# Fitting a helical minibinder to the strands and loops of a cupin domain

The site posed a problem of mixed chemistry. Nonpolar side chains lay beside loops bearing charges and exposed backbone groups, so a binder had to cover greasy surface without leaving polar atoms stripped of water and unpaired. The target was an (S)-ureidoglycine aminohydrolase cupin domain-containing protein from Pseudomonadota, and the starting design was a three-helix minibinder of 72 residues.

Target sequence: MAIKKFGTYKAPNVAPITEDLDWWTPVEGKPTMKTWIENATADGQYLTGYWEATPGSYRVTYGVDEFIHMFEGKVTLTADGEAPQHFQAGDTFQIEKGWTGIWKTEETVRKCFAIRVS

Starting binder: DSREYRVALAYLALKVAGSMGADFDPELLNRLASVVRRKRLDPSEVYRRVKTFIKRGDFEGIERFVDELARQ

The two are predicted to dock like this:
Amino acid sequence: MAIKKFGTYKAPNVAPITEDLDWWTPVEGKPTMKTWIENATADGQYLTGYWEATPGSYRVTYGVDEFIHMFEGKVTLTADGEAPQHFQAGDTFQIEKGWTGIWKTEETVRKCFAIRVS
Amino acid sequence: DSREYRVALAYLALKVAGSMGADFDPELLNRLASVVRRKRLDPSEVYRRVKTFIKRGDFEGIERFVDELARQ
């Protein structure tokens, strides 16, 4: 099949993974996340879908590049030793492999993503 | 492969890459994912084994584990 139609970010076509990604370490509040992998290539190396996170902070190191578009919410991303950067609904950005810092969800985030693992 | 299996394989790849962070080796991950898919192994069970190696920093152990899976 050459074209894969997703659900919407409010009504994804797949069940969420409701456990936190285990290299994301909670450091403030009681954040939770949900991940919907709407599609993956046969080799498992290119993932696309939706993600939700509730308010709170995680410490994370990115082992992958991630493309992000935010539908809802507010987040503050603070790389180690750097000034915080703020993103909100409507923003599009990329986090590159090696980025290490704090992901602070200030208002519940709903986003789509694309990740090529290798 | 079913959609559910492709998703599980992708989730394994993501978790391994994320857990290894800066130490991530794309070639090792590609070999792991390939063996898991070829042998129709359960990606979540494979991750449980790999996770223990990652937490110990035993990357040579991951390589031996992948070689073992390839021989089954």

All structures were predicted, and the verdicts on binding were computed from their interfaces, not measured. Each mutant carried one or more swaps in the binder and was compared with the incumbent, the best design up to that point.

## Helix 1 and the target's loops

S19L left predicted affinity about where it was. Ser19 of binder helix 1 had only grazed the target's Asp22 and Trp23, whereas leucine rested against both. The added nonpolar contact brought no evident benefit, and the starting design remained the incumbent.

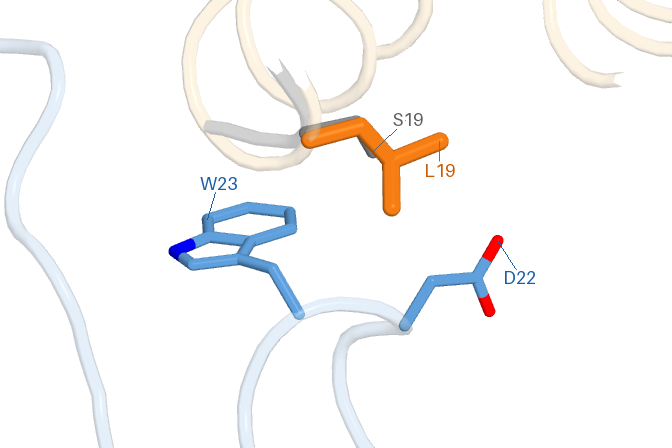
S19L beside target Asp22 and Trp23, with the old side chain in gray, the new one in orange and target residues in blue. In every panel, a dashed line is a polar contact in that particular model; the text follows the consensus of the predictions, so the two can differ.

R6A was predicted to be harmless. Binder Arg6 had hydrogen-bonded to the backbone of target Ala40 and leaned on Ala42, but it also lay near the target's like-charged Lys4. Alanine only brushed that loop. Lost contact and relieved repulsion may have cancelled, and the swap was not kept.

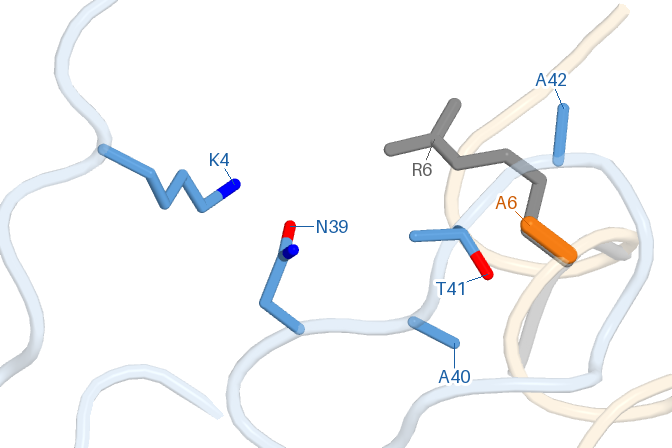
R6A with target Lys4 and the stretch from Asn39 to Ala42.

R3Q made no appreciable difference in silico. Binder Arg3 had donated a hydrogen bond to the backbone of target Glu38, which glutamine scarcely reached. Binder Leu9 also slipped off target Gly44. Neither contact appeared essential, and the incumbent stood.

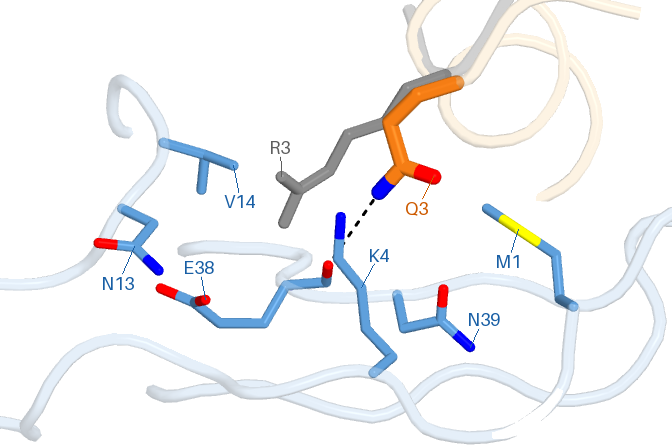
R3Q among target residues including Lys4, Glu38 and Asn39.

## The nonpolar patch and its borders

A mutant combining L9F, F24Y and K51R was strongly disfavored by the calculation. In the incumbent, binder Leu9 had met target Gly44, the binder's loop residue Phe24 had covered target Lys97 and Val117, and Lys51 of binder helix 3 had formed a salt bridge with target Asp22. The mutant could not be placed reliably on the target, so there were no new contacts to interpret. All three swaps were dropped, and none could be blamed individually.

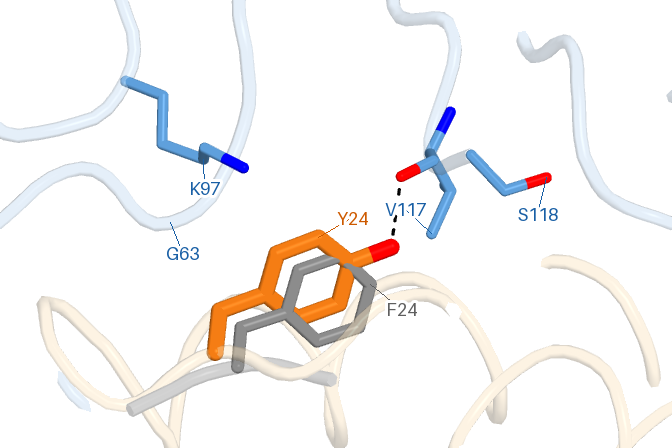
F24Y with target Gly63, Lys97, Val117 and Ser118.

With L14Y, predicted affinity increased. Leu14 of binder helix 1 had sat against the target's Trp23, Leu47 and Ile115. Tyrosine kept those partners and also reached target Leu21 and Val64. Its broad ring probably covered this nonpolar patch more completely, and no hydrogen bond to the target was seen for its hydroxyl. This mutant became the incumbent.

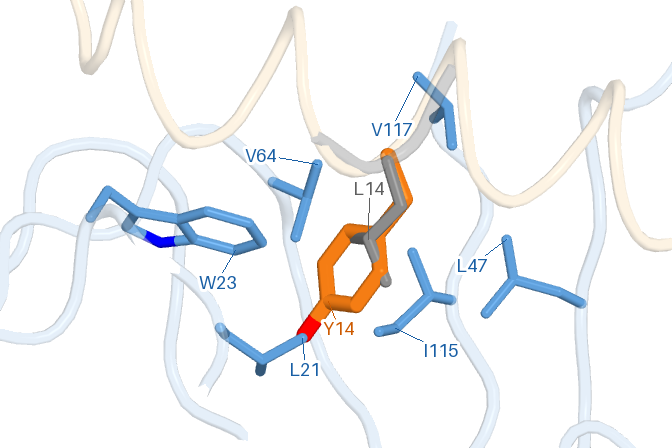
L14Y amid target Leu21, Trp23, Leu47, Val64, Ile115 and Val117.

Together, A13L, K15R and R48E outperformed the incumbent in silico. Binder Ala13 had touched target Val117, while leucine lay on target Gly44. Binder Arg15 retained the lysine's contact with target Trp23 and added a salt bridge to target Glu19. Position 48, on binder helix 3, had no lasting partner before or after.

Nearby, binder Arg6 and Leu9 extended their contacts with the target's Ala40 to Asp43 stretch, although binder Ala10 left target Leu47 and binder Lys51 lost its salt bridge. A closer fit to the loop or the new charge pair could have explained the gain, but no swap was tested alone. All three were carried forward.

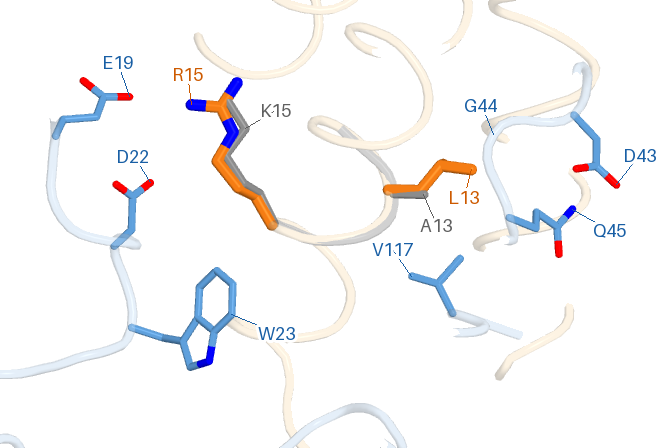
A13L and K15R with target residues including Glu19, Trp23, Gly44 and Val117.

## Along the contact face of helix 1

R3Q, tried on this new background, was again neutral in the calculation. Here binder Arg3 had only skimmed target Asn13, Val14 and Glu38, and it was glutamine that bonded to the Glu38 backbone. Meanwhile, binder Arg6 lost its hydrogen bond to target Ala40. Polar contacts at this end of the helix seemed easily traded, and the swap was not adopted.

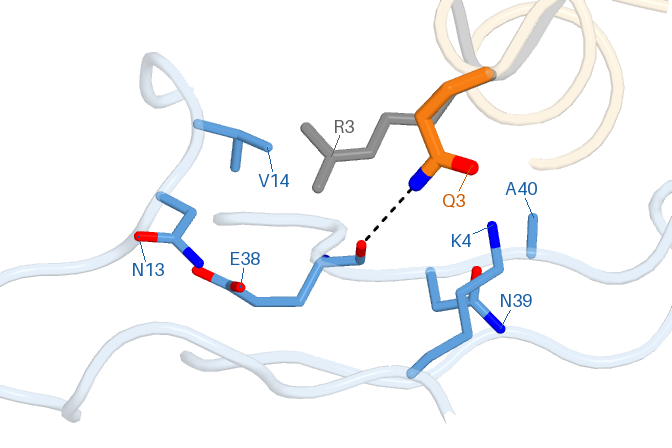
R3Q near target Asn13, Val14, Glu38 and Ala40.

Y11I decreased predicted affinity sharply. Binder Tyr11 had lain across target Ile17 and Ile37 while hydrogen-bonding to target Glu19. The replacement still touched both target isoleucines but had no hydroxyl to offer the carboxylate. The missing bond was one possible cause, and the change from a long, flat ring to a short, branched side chain was another. Tyrosine stayed.

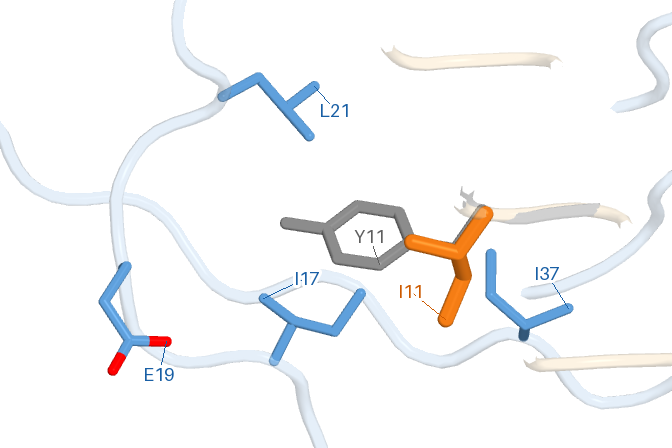
Y11I with target Ile17, Glu19, Leu21 and Ile37.

The calculation neither favored nor disfavored A10G, which was not retained. Binder Ala10 had pressed its methyl group against target Gly44, and glycine made only glancing contact. Binder Tyr14 also lost touch with target Leu47, and binder Tyr11 lost its hydrogen bond to target Glu19. Since that bond could go without evident cost, the damage from Y11I more likely reflected the loss of the ring's shape and size.

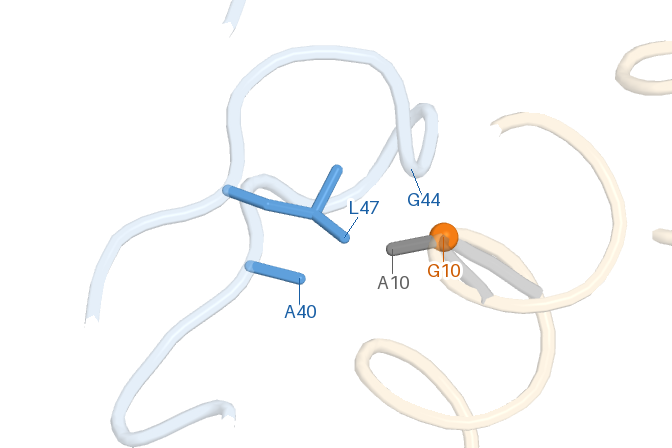
A10G beside target Ala40, Gly44 and Leu47.

L13R was predicted to be harmful. Like the leucine before it, binder Arg13 lay against target Gly44, and it even added a hydrogen bond to that residue's backbone. However, binder Leu9 came away from target Asp43 and Gly44, and binder Arg6 stopped packing against target Ala40. The long, charged side chain may have disturbed the seating of helix 1 on this loop, outweighing contacts gained elsewhere. Leucine was kept.

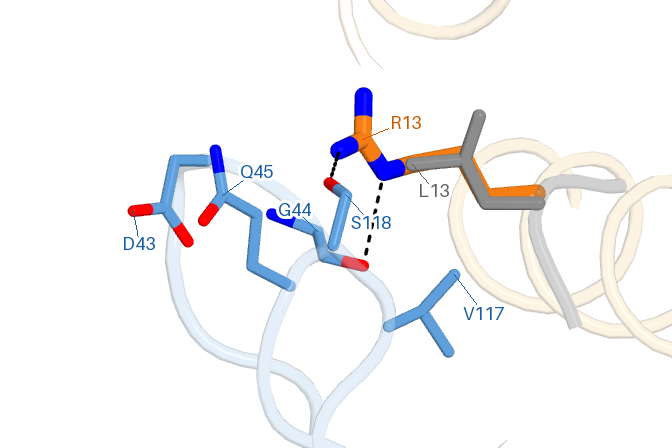
L13R with target Asp43, Gly44, Gln45, Val117 and Ser118.

## Around the target's C-terminus

L29G performed much like the incumbent in silico. Leu29 of binder helix 2 had covered target Val117 and Ser118, and glycine held on to neither. Neighbors may have compensated: binder Phe24 met target Val117 and formed a backbone hydrogen bond with target Lys97, while binder Pro26 settled on target Ser118. The incumbent was unchanged.

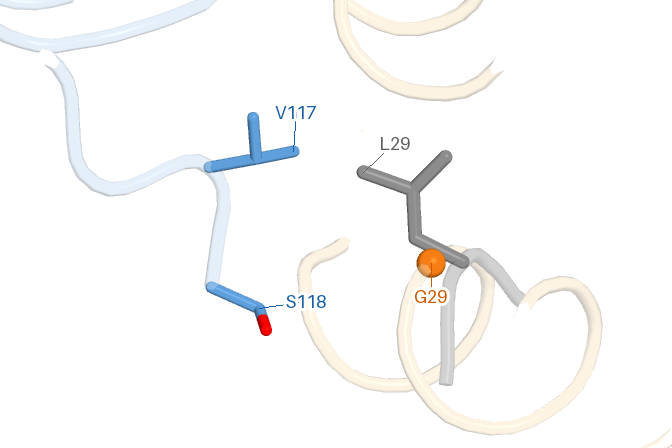
L29G next to target Val117 and Ser118.

F24A was favored by the calculation. In the incumbent, the binder's Phe24 had made only faint contact with target Gly63 and Lys97. Alanine nestled against Gly63 and made a backbone hydrogen bond with Lys97, suggesting that a smaller side chain let the binder's loop approach more closely.

Contacts along helix 2 shifted too. Binder Pro26 gained target Ser118 as binder Leu29 and Asn30 released it, and binder Ala33 met target Gln45. This mutant became the incumbent.

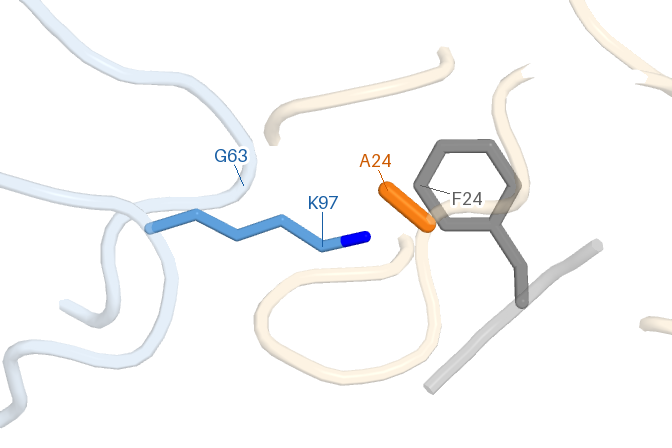
F24A with target Gly63 and Lys97.

## The polar rim

Y47R underperformed in silico and was discarded. Tyr47 of binder helix 3 had hydrogen-bonded to target Asp22. Arginine might have seemed a natural partner for that acid, but it formed no persistent contact with the target. Binder Arg15 paired with Asp22 instead, without making up the loss. The more rigid tyrosine probably held its hydrogen-bond donor in place better than a flexible cation could.

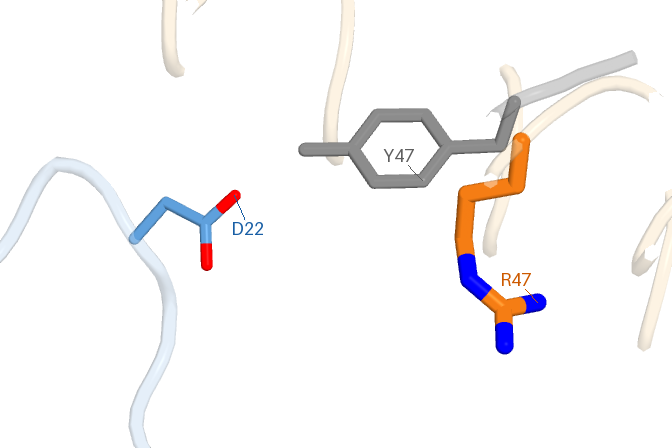
Y47R with target Asp22.

R6A, repeated on the current incumbent, left predicted affinity essentially unchanged. Binder Arg6 had spanned target Ala40, Thr41 and Ala42 and bonded to the Ala40 backbone, whereas alanine kept only the packing against Ala40. As before, removing a positive charge near target Lys4 may have offset the losses. Arginine remained.

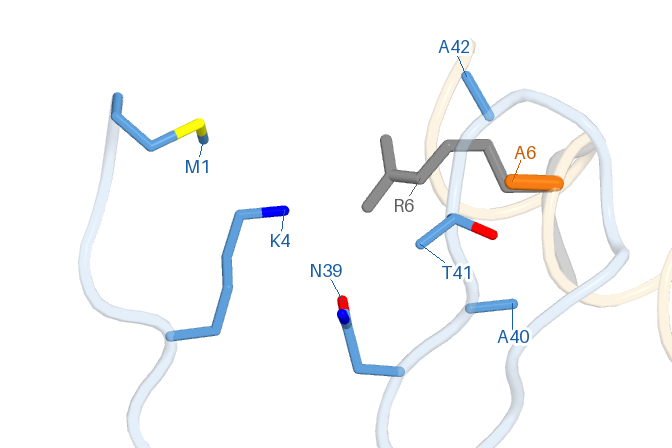
R6A near target Lys4, Ala40, Thr41 and Ala42.

K55R was predicted to be harmless but no help. Neither lysine nor arginine engaged the target consistently from this position on binder helix 3, and the charge was conserved. Binder Ala33 parted from target Gln45 at no apparent cost. The swap was not taken up.

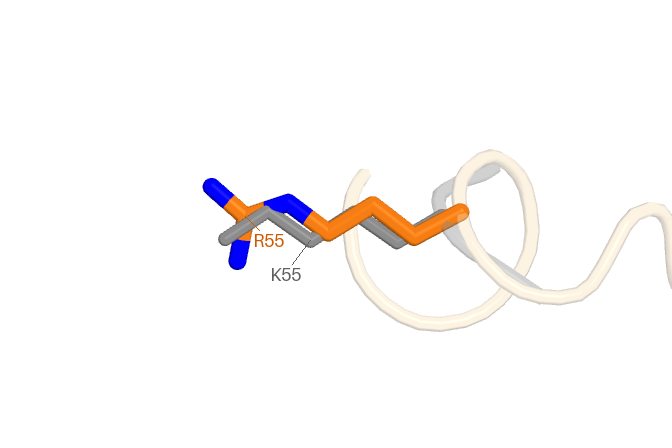
K55R on the binder, with no target residue close enough to be drawn.

For N30R, the calculation showed no clear preference. Asn30 of binder helix 2 had hydrogen-bonded to target Gln45, while arginine merely brushed target Gln45 and Ser118. Binder Leu13 and Ala33 also lost contact with Gln45, and binder Ala10 regained target Leu47. The contacts around the target's Gln45 thus seemed replaceable, and the incumbent held.

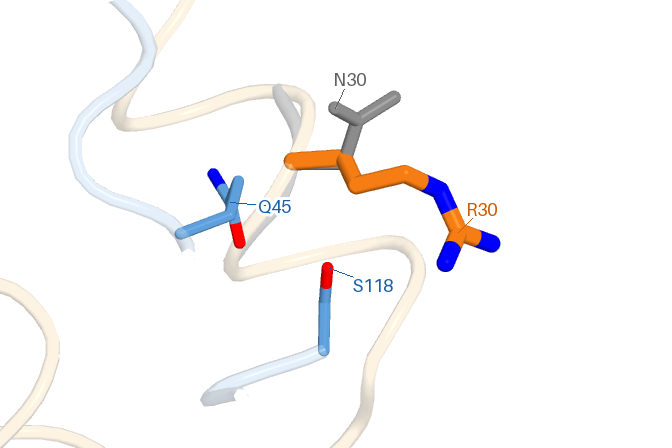
N30R beside target Gln45 and Ser118.

## The interface as a whole

The best design overall carried A13L, L14Y, K15R, F24A and R48E. It far outperformed the starting design in silico, and its interface was predicted with confidence.

Final binder: DSREYRVALAYLLYRVAGSMGADADPELLNRLASVVRRKRLDPSEVYERVKTFIKRGDFEGIERFVDELARQ

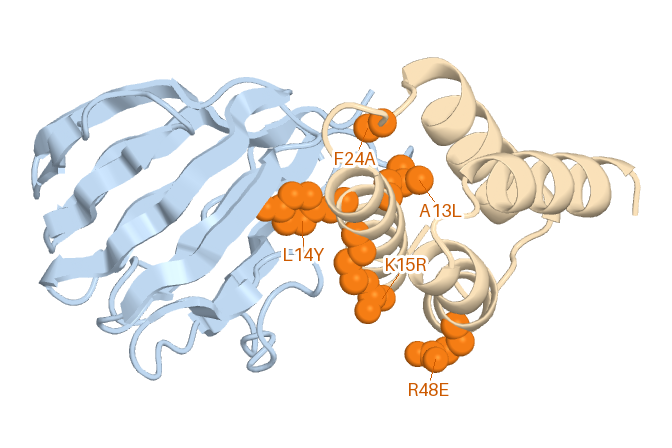
The whole final complex, with the target in pale blue, the binder in pale orange and side chains that differ from the start as orange spheres.

The predictions favored a binder anchored by two aromatic side chains on helix 1. Binder Tyr11 covered target Ile17 and Ile37, and binder Tyr14 spread across target Leu21, Trp23, Leu47, Val64 and Ile115. At both positions, tyrosine was preferred to the smaller aliphatic residue it was compared with.

Around these anchors, the calculation favored a small residue at binder position 24, with the backbone bonding to target Lys97, and tyrosine at binder position 47, facing target Asp22. It also favored nonpolar leucine at binder position 13 and arginine at 15, though their advantage over the starting residues was shown only jointly with R48E. Binder positions 3, 6, 10, 19, 29, 30 and 55 tolerated the swaps tried without a predicted gain.

The predictions argued against replacing the binder's Tyr11 ring with a short, branched side chain, against arginine at binder positions 13 and 47, and against combining L9F, F24Y and K51R. In these models, the target rewarded aromatic coverage and a close backbone fit more reliably than positive charge added near its acidic loops.